# Designing a minibinder against anthranilate 1,2-dioxygenase

The target is bacterial anthranilate 1,2-dioxygenase.

Target sequence: MDKQQLRYEVEELIHAYVQCIDDDDLEQWPEFFTEKCDYKVIPRENADQNLPVAVMFCDSKGMLRDRIVALRNANIYAAHFYRHLVSNIRVLGEQGGVITVQSNYLVLQTLLDGETKVYNAGKYVDEIVREDGELKFKKKHCIFDTYRIQTLMVTPI

Starting binder sequence: SEIRRALEEAVEQARQRYEVARRSDEGYGEMLLMDIRNLARYYEQKRRRHPDRPAFEEAEDLREELREIAEEALREYERLRRRR

Predicted complex (target, then binder):
């Protein structure tokens, strides 16, 4: 596979993924993943030490859909605006049809009172596969820096 | 302190989410209850790994409250699973 073409397709996948979240097109969010998948939001210290606690975890497209259903129907929070910034996207390799990728992310949250703050910042560790000609996440681990104490997350990152 | 404010929000959000999950007859209720449990475990882990941070001592009442909510959430999670 052409490495330059692969890099382009990976970058487009990641940009489309974060744009989907930022545009509040969350019903489409699960479609970025394979049916069986591994989505986690993990404190950096846990990832570094292989500790099991994640603050958000989904292991299937069905569970990803359930999270969006809960978000829409629970109606717990006022609307917020999210903005991802993604940088340092690196295609690390491809083995057995699995593409390994790392990137940095920053998620800003703007509250309805106008305050903008850092909601989450860290590293994506991704495993991407091709399904029916399209790239999909088989694994996405959002490894966040541990300094800030996180409240209960609602919107995926 | 930042830690105290974060824990105040976490307790409030945990109570809200617990009530939503308890009333739910949909599968996402179990997921919401586990989110509460995982958050409480995260704060407990964070406290243990930073024993020299006085801000955790200053917010111990809130951390304990979150832990109690998470224990109730676990009991409700197990109740819902037995009904499936």
């Amino acid at each position: 596979m052409d490495k330059q073409q692969l890099r382009y397709e990976v970058e487009e996948l990641i940009h489309a993924y974060v744009q989907c979240i930022d545009d509040d097109d969350l019903e489409q969010w699960p479609e970025f993943f394979t049916e069986k998948c591994d989505y986690k939001v993990i404190p950096r210290e846990n990832a570094d030490q292989n500790l099991p606690v994640a603050v958000m975890f989904c292991d299937s497209k069905g569970m990803l859909r359930d999270r969006i259903v809960a978000l829409r129907n629970a109606n717990i929070y006022a609307a917020h605006f999210y903005r991802h910034l993604v940088s340092n996207i690196r295609v690390l390799g491809e083995q057995g049809g699995v593409i390994t990728v790392q990137s940095n992310y920053l998620v800003l949250q703007t509250l309805l009172d106008g305050e903008t703050k850092v909601y989450n910042a860290g590293k994506y560790v991704d495993e991407i596969v091709r399904e029916d000609g399209e790239l999909k996440f088989k694994k996405k681990h959002c490894i966040f820096d541990t300094y800030r104490i996180q409240t209960l997350m609602v919107t995926p990152i | 302190s930042e830690i105290r404010r974060a824990l105040e929000e976490a307790v409030e959000q945990a109570r809200q989410r617990y009530e939503v999950a308890r009333r739910s007859d949909e599968g996402y209720g179990e997921m919401l209850l586990m989110d509460i449990r995982n958050l409480a475990r995260y704060y407990e882990q964070k406290r243990r790994r930073h024993p020299d941070r006085p801000a955790f001592e200053e917010a111990e009442d809130l951390r304990e409250e979150l832990r109690e909510i998470a224990e109730e959430a676990l009991r409700e999670y197990e109740r819902l699973r037995r009904r499936r």

Every structure and binding outcome here is a computational prediction, not a laboratory measurement.

1. In the starting binder, the first baseline, M31 rests against target M63, D66 and R67. Binder R49 forms a salt bridge with target E45 and a hydrogen bond with target Q49, while F56 has no stable contact. Does M31V+R49N+F56W hurt binding? Result: No, it is predicted to help, and this variant becomes the baseline. V31 still touches D66 and R67, N49 touches E45 without the salt bridge, and W56 finds no partner. Binder N38, Y42 and Q45 gain contacts with target V55, Q150 and L51, respectively. Helix 2 may sit better, but no single change can be credited.

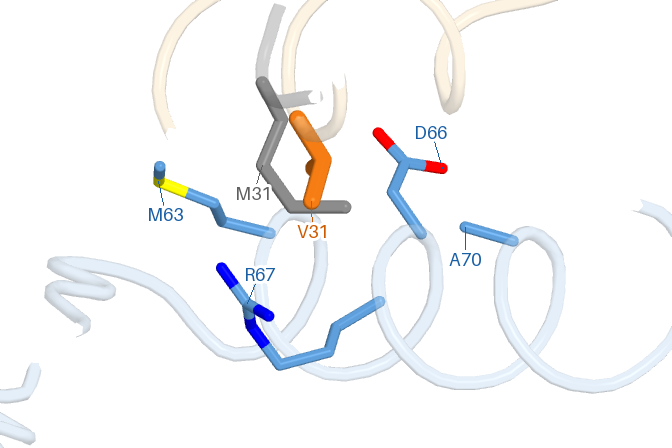
M31V beside target M63, D66, R67 and A70, with the old side chain gray, the new one orange and target residues blue. In every panel, a dashed line is a polar contact in that particular model; the description keeps to bonds found in a majority of the models.

2. On helix 2, binder L32 touches target A70, Y42 hydrogen-bonds to the target's Q150 backbone, and K46 pairs with target E45. Is binding lost with L32E+Y42F+K46R? Result: Yes, predicted binding declines. F42 lacks the hydroxyl for that bond, R46 loses the salt bridge, and E32 puts a charge against nonpolar A70. Any of these could contribute.

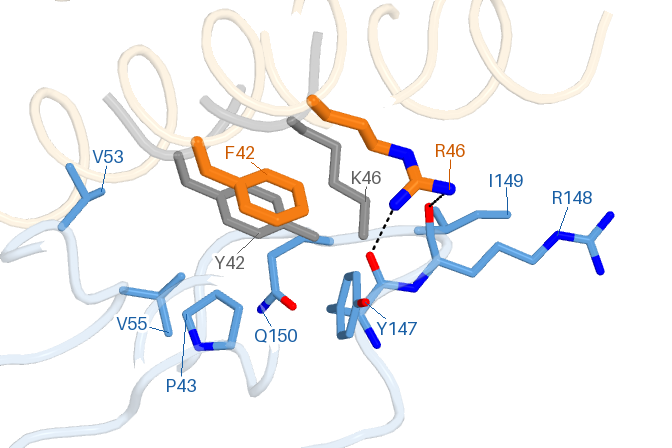
Y42F+K46R near target P43, V55, Y147, R148 and Q150.

3. Binder M34, on helix 2, has no lasting target contact. Is the M34Q variant stronger or weaker than the baseline? Result: Neither; it is predicted to bind about equally and is not kept. Q34 only grazes target F57, M63 and R67, probably too lightly to matter.

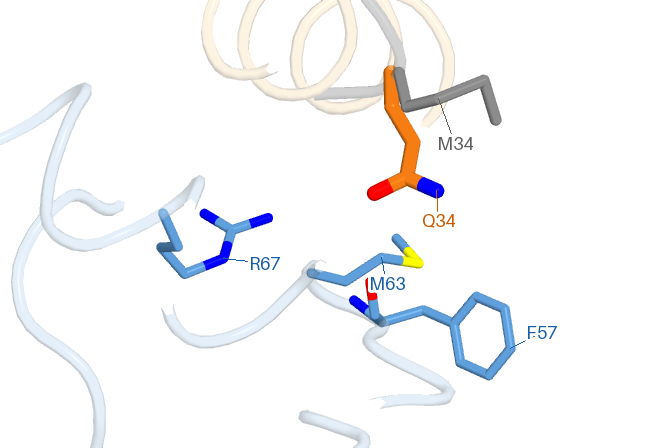
M34Q near target F57, M63 and R67.

4. Binder R41, on helix 2, lies against target V53. Does R41K hurt binding? Result: No, modelled binding is essentially unchanged, and the baseline stays. The shorter lysine just brushes V53, while binder M34 picks up target M63. The arginine's contact seems dispensable.

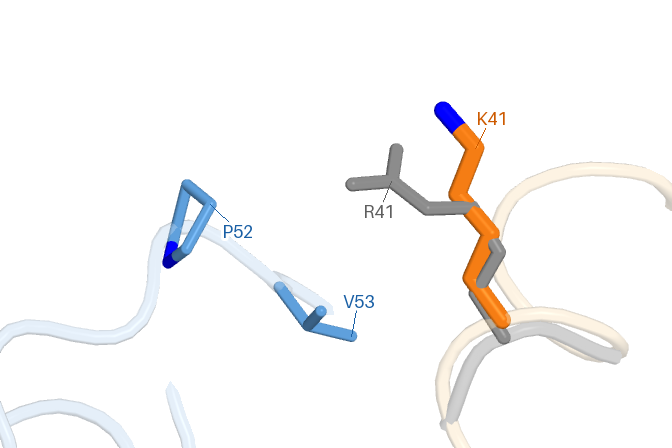
R41K beside target P52 and V53.

5. Binder E2, at the start of helix 1, skims target R148 and I149. Is binding lost with E2K? Result: Yes, computed binding declines. K2 holds no contact, and hydrogen bonds from binder Y42 and H50 to target Q150 and E45 disappear. Repulsion between lysine and R148 is a plausible cause.

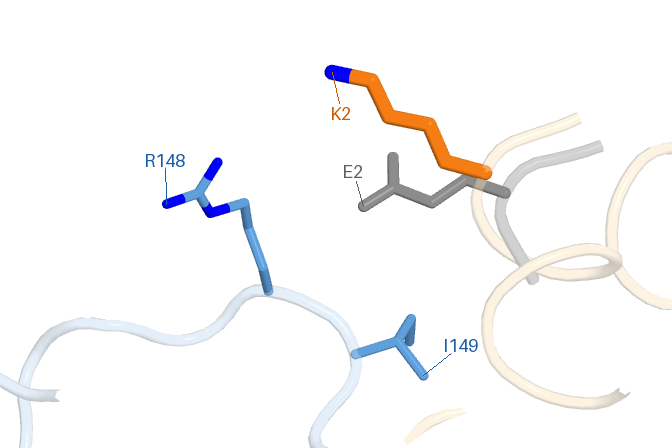
E2K near target R148 and I149.

6. Binder L32 sits against A70 on a target helix. Does L32Y make a stronger binder or a weaker one? Result: Neither; predicted binding is comparable, so leucine stays. Tyrosine reaches target A74 and hydrogen-bonds to the A70 backbone, but the cost of fitting a rigid ring may offset these gains.

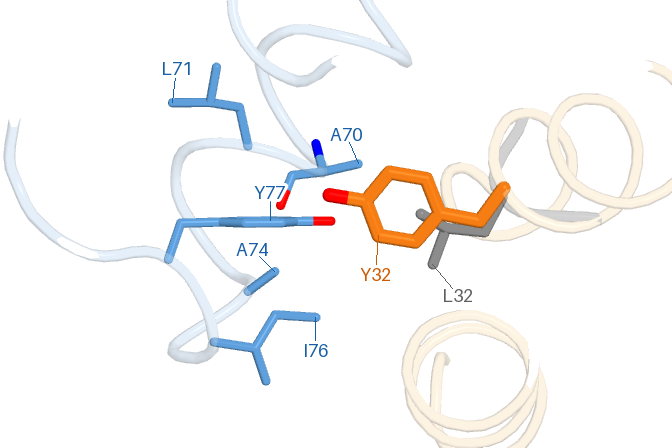
L32Y with target A70, L71, A74, I76 and Y77.

7. Along helix 2, binder Y28 covers target D66, V69 and A70, while R41, Q45 and N49 touch target V53, L51 and E45, respectively. Does Y28L+R41F+Q45W+N49Y hurt binding? Result: Yes, predicted binding suffers badly. No reliable bound arrangement emerges, so contacts cannot show whether the lost ring or the added aromatic bulk is responsible.

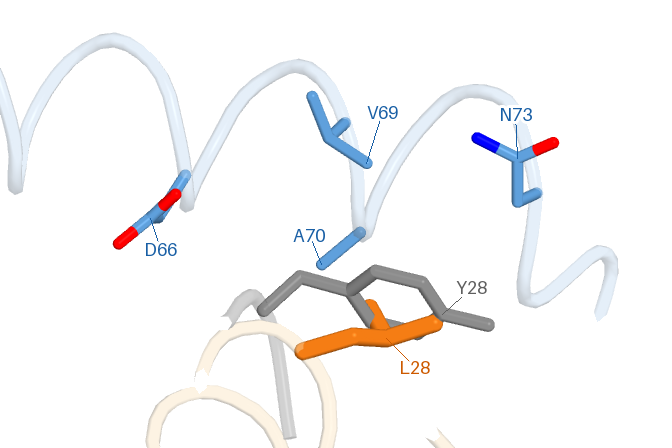
Y28L with target D66, V69, A70 and N73.

8. Binder E2 still lies at the fringe of target R148 and I149. Is binding lost with E2R? Result: Yes, it is expected to decline. Like lysine, arginine makes no stable contact, which supports the inference that positive charge is unwelcome near R148.

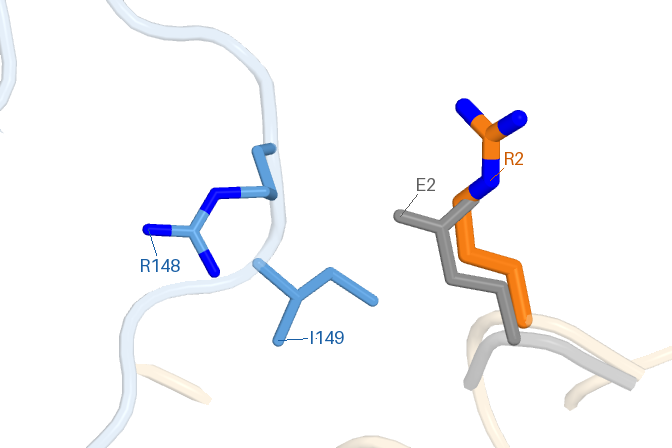
E2R near target R148 and I149.

9. Binder L32 contacts only target A70. Which describes the L32M variant, stronger or weaker? Result: Stronger, by prediction, and it becomes the baseline. M32 spans target A70 and A74. Tyrosine also reaches A74 without benefit, so the gain probably reflects how a slim, flexible, nonpolar chain fits these small alanines.

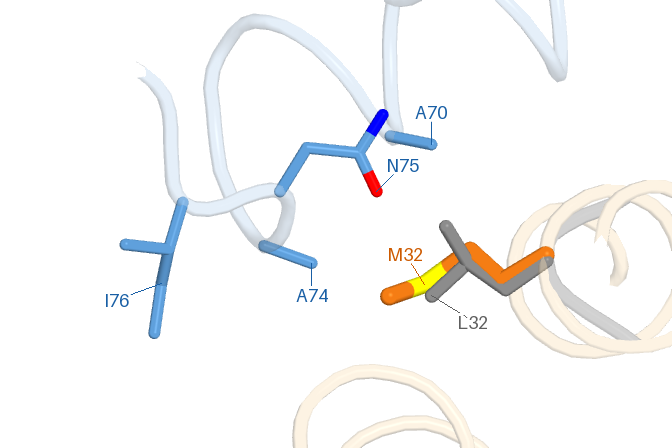
L32M with target A70, A74, N75 and I76.

10. Binder I3 and A6, on helix 1, touch target I149, and N38, on helix 2, touches target V55. Does I3W+A6T+N38M hurt binding? Result: Yes, it hurts predicted binding. W3 and T6 trade I149 for neighbors including target R148, M38 spreads over target A54 through F57, and binder Y42 loses target Q150. The larger side chains may displace useful contacts while making new ones.

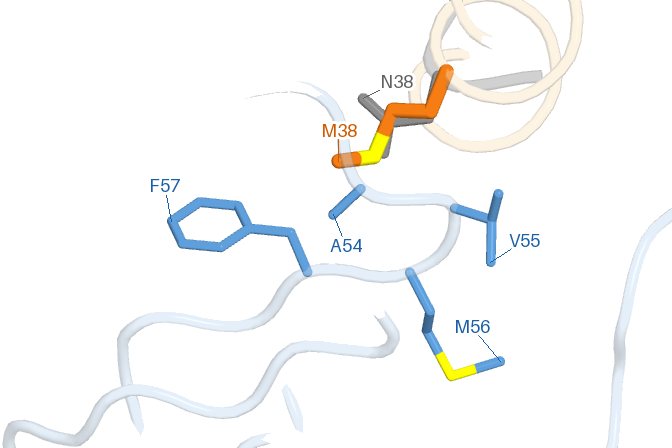
N38M with target A54, V55, M56 and F57.

11. On helix 1, binder E2 now rests on target I149, Q13 hydrogen-bonds to the target's L152 backbone, and V20 touches target A74. Binder M34 has no regular partner. Is binding lost with E2V+Q13M+V20L+M34V? Result: Yes, modelled binding falls sharply. M13 cannot make the backbone bond and meets target Y77 instead, L20 keeps A74, and neither valine engages. Binder I3, A6 and E9 also lose their contacts, suggesting that helix 1 loosens.

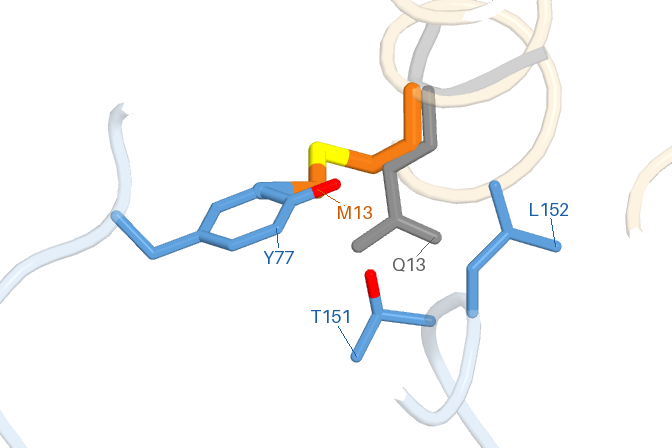
Q13M with target Y77, T151 and L152.

12. Binder E9, on helix 1, leans on target T151. Is the E9I variant stronger or weaker? Result: Neither; computed binding is about equal, and the baseline stands. Isoleucine touches the same threonine, so this contact apparently needs no charge.

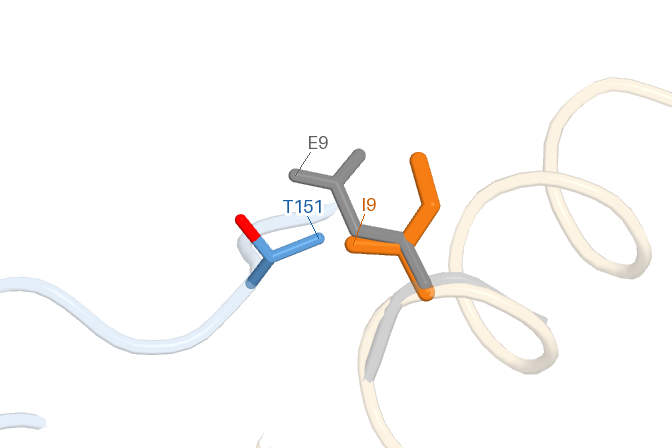
E9I beside target T151.

13. Binder I3 touches target I149. On helix 2, N38 meets target V55, L39 meets target T151 and L152, and Q45 meets target L51 and V53. Does I3K+N38W+L39I+Q45V hurt binding? Result: Yes, the predicted loss is large. W38 covers more surface, but K3 nearly leaves I149, I39 loses T151 and V45 loses L51. Binder Y42 and N49 also lose hydrogen bonds. Crowding by tryptophan or charge beside I149 could contribute.

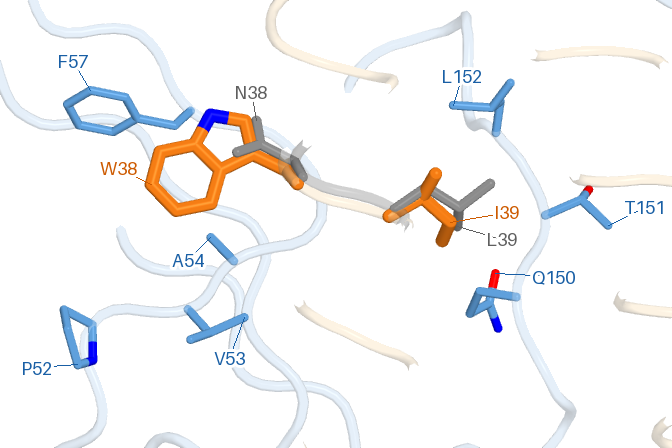
N38W+L39I with target V53, A54, F57, T151 and L152.

14. Binder L39 nestles against T151 and L152 in a target loop. Is binding lost with L39Y? Result: No, it is predicted to be preserved, though the change is not kept. Tyrosine packs more widely and hydrogen-bonds to the backbones of target T151 and M153. Binder I3, V20 and Q45 lose packing contacts, perhaps cancelling the benefit.

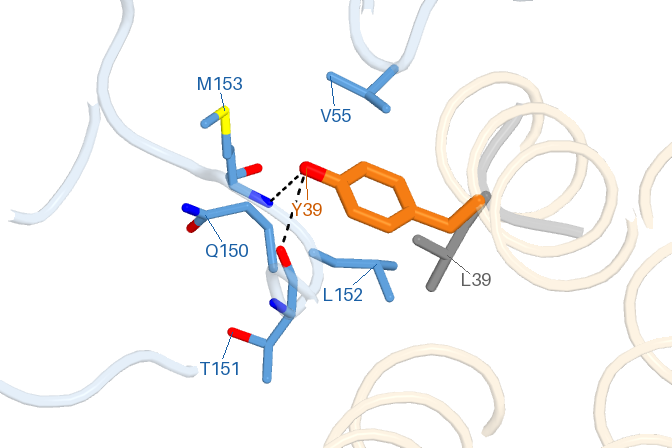
L39Y with target V55, Q150, T151, L152 and M153.

15. Binder E2 touches target I149, Q13 bonds to the target's L152 backbone, M32 covers target A70 and A74, and loop residue R53 grazes target Y147 and I149. Is the E2L+Q13Y+M32S+R53I variant stronger or weaker? Result: Far weaker, by prediction. Its placement is too uncertain to assign contacts. Serine likely gives up methionine's packing, and tyrosine may not fit where glutamine does.

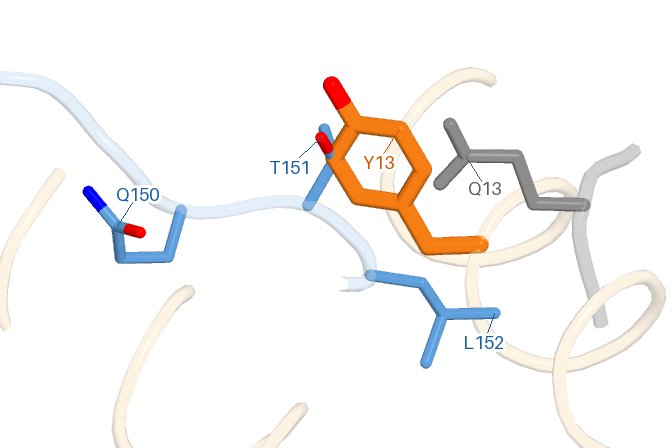
Q13Y laid onto the baseline's pose, with target Q150, T151 and L152.

16. Binder R17, on helix 1, touches target L152 and bonds to the target's M153 backbone. On helix 2, G27 skims target D66, M32 covers target A70 and A74, and N49 hydrogen-bonds to target E45, N46 and Q49. Does R17L+G27E+M32K+N49G hurt binding? Result: Yes, predicted binding drops steeply, with no dependable complex. Leucine and glycine cannot form side-chain hydrogen bonds, E27 may repel D66, and charged K32 probably suits the alanines poorly.

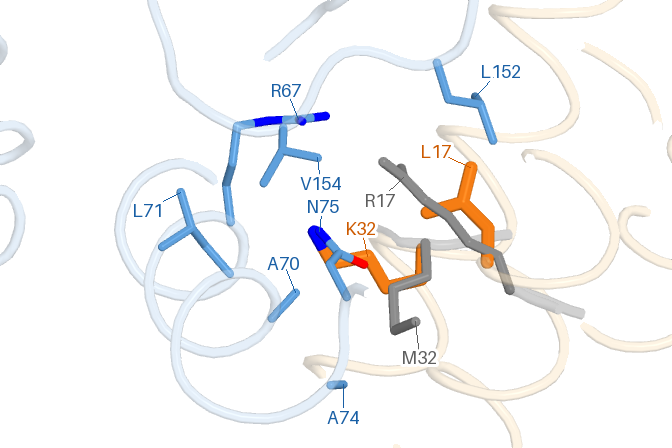
R17L+M32K laid onto the baseline's pose, with target R67, A70, A74 and L152.

17. Binder I3 and Q16, on helix 1, touch target I149 and I76, respectively. On helix 2, D35 forms a salt bridge with target R67, and L39 lies on target T151 and L152. Is binding lost with I3W+Q16I+D35A+L39R? Result: Yes, computed binding declines severely, and no trustworthy arrangement is found. Removing R67's partner while adding a positive charge nearby is one possible cause.

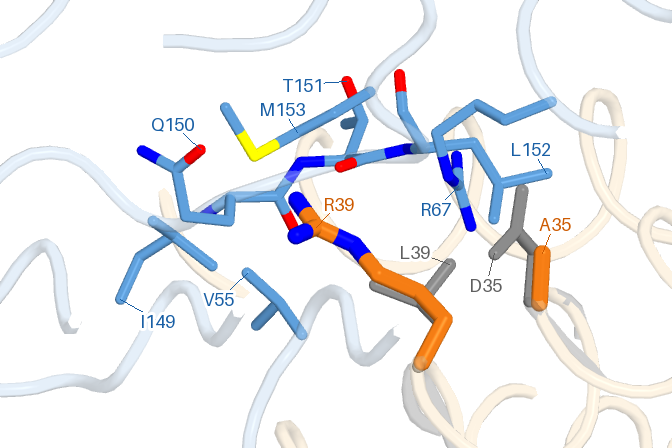
D35A+L39R laid onto the baseline's pose, with target V55, R67, T151 and L152.

18. Binder I3 touches target I149, Y18 on helix 1 has no stable partner, and G27 skims target D66. Binder K46 pairs with target E45 and also touches I149. Does I3V+Y18F+G27S+K46E hurt binding? Result: No, it is predicted to help, and this variant becomes the baseline. V3 keeps I149, F18 stays unengaged, and S27 gains a possibly helpful hydrogen bond to D66. Yet E46 faces the like charge of E45, and binder N49 loses its bond to that residue, so the contacts do not fully explain the gain.

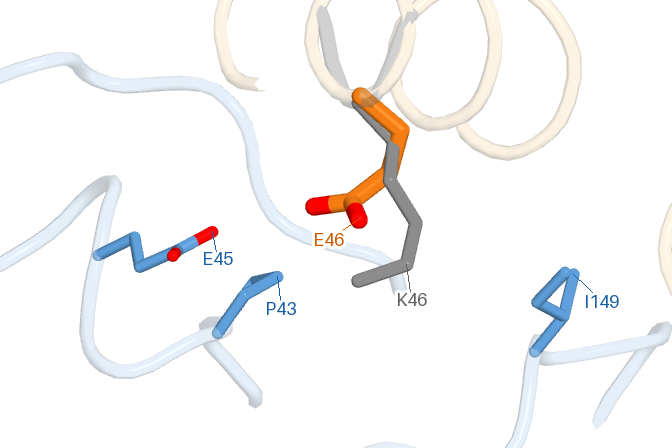
K46E with target P43, E45 and I149.

The best design overall is variant 18, which carries I3V+Y18F+G27S+M31V+L32M+K46E+R49N+F56W. It is predicted to bind far better than the starting binder, with a confidently modelled interface.

Final binder sequence: SEVRRALEEAVEQARQRFEVARRSDESYGEVMLMDIRNLARYYEQERRNHPDRPAWEEAEDLREELREIAEEALREYERLRRRR

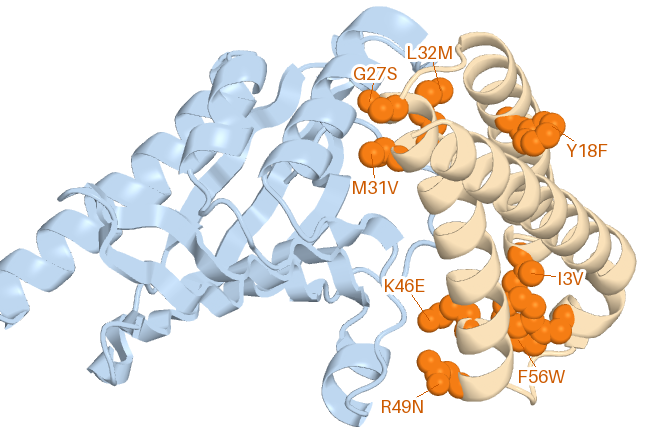
The final complex, with the target pale blue, the binder pale orange and side chains that differ from the start as orange spheres.

Against the target helix bearing D66, R67, A70 and A74, the predictions favor flexible, nonpolar methionine at binder position 32, the only change that helps when made alone. Around it, the best design has a small hydrogen-bonding S27, aromatic Y28, compact V31 and acidic D35, though their separate contributions are untested.

Along the target loop from I149 to M153, the favored binder combines modest nonpolar side chains at positions 3, 6 and 39 with Q13, R17 and Y43, which hydrogen-bond to the target's backbone. Binder Y42 lays a ring against target P43 and V55, and polar N49 bonds to target N46 and Q49. Binder positions 9, 34 and 41 tolerate the single changes tried, and 39 accepts tyrosine.

The predictions disfavor positive charge at binder position 2. With less certainty, because the changes come in groups, they also disfavor bulk at 3 and 38, charge at 32, and removing the polar partners at 13, 17 and 35. Extra contacts alone do not ensure stronger predicted binding, especially when existing ones are lost.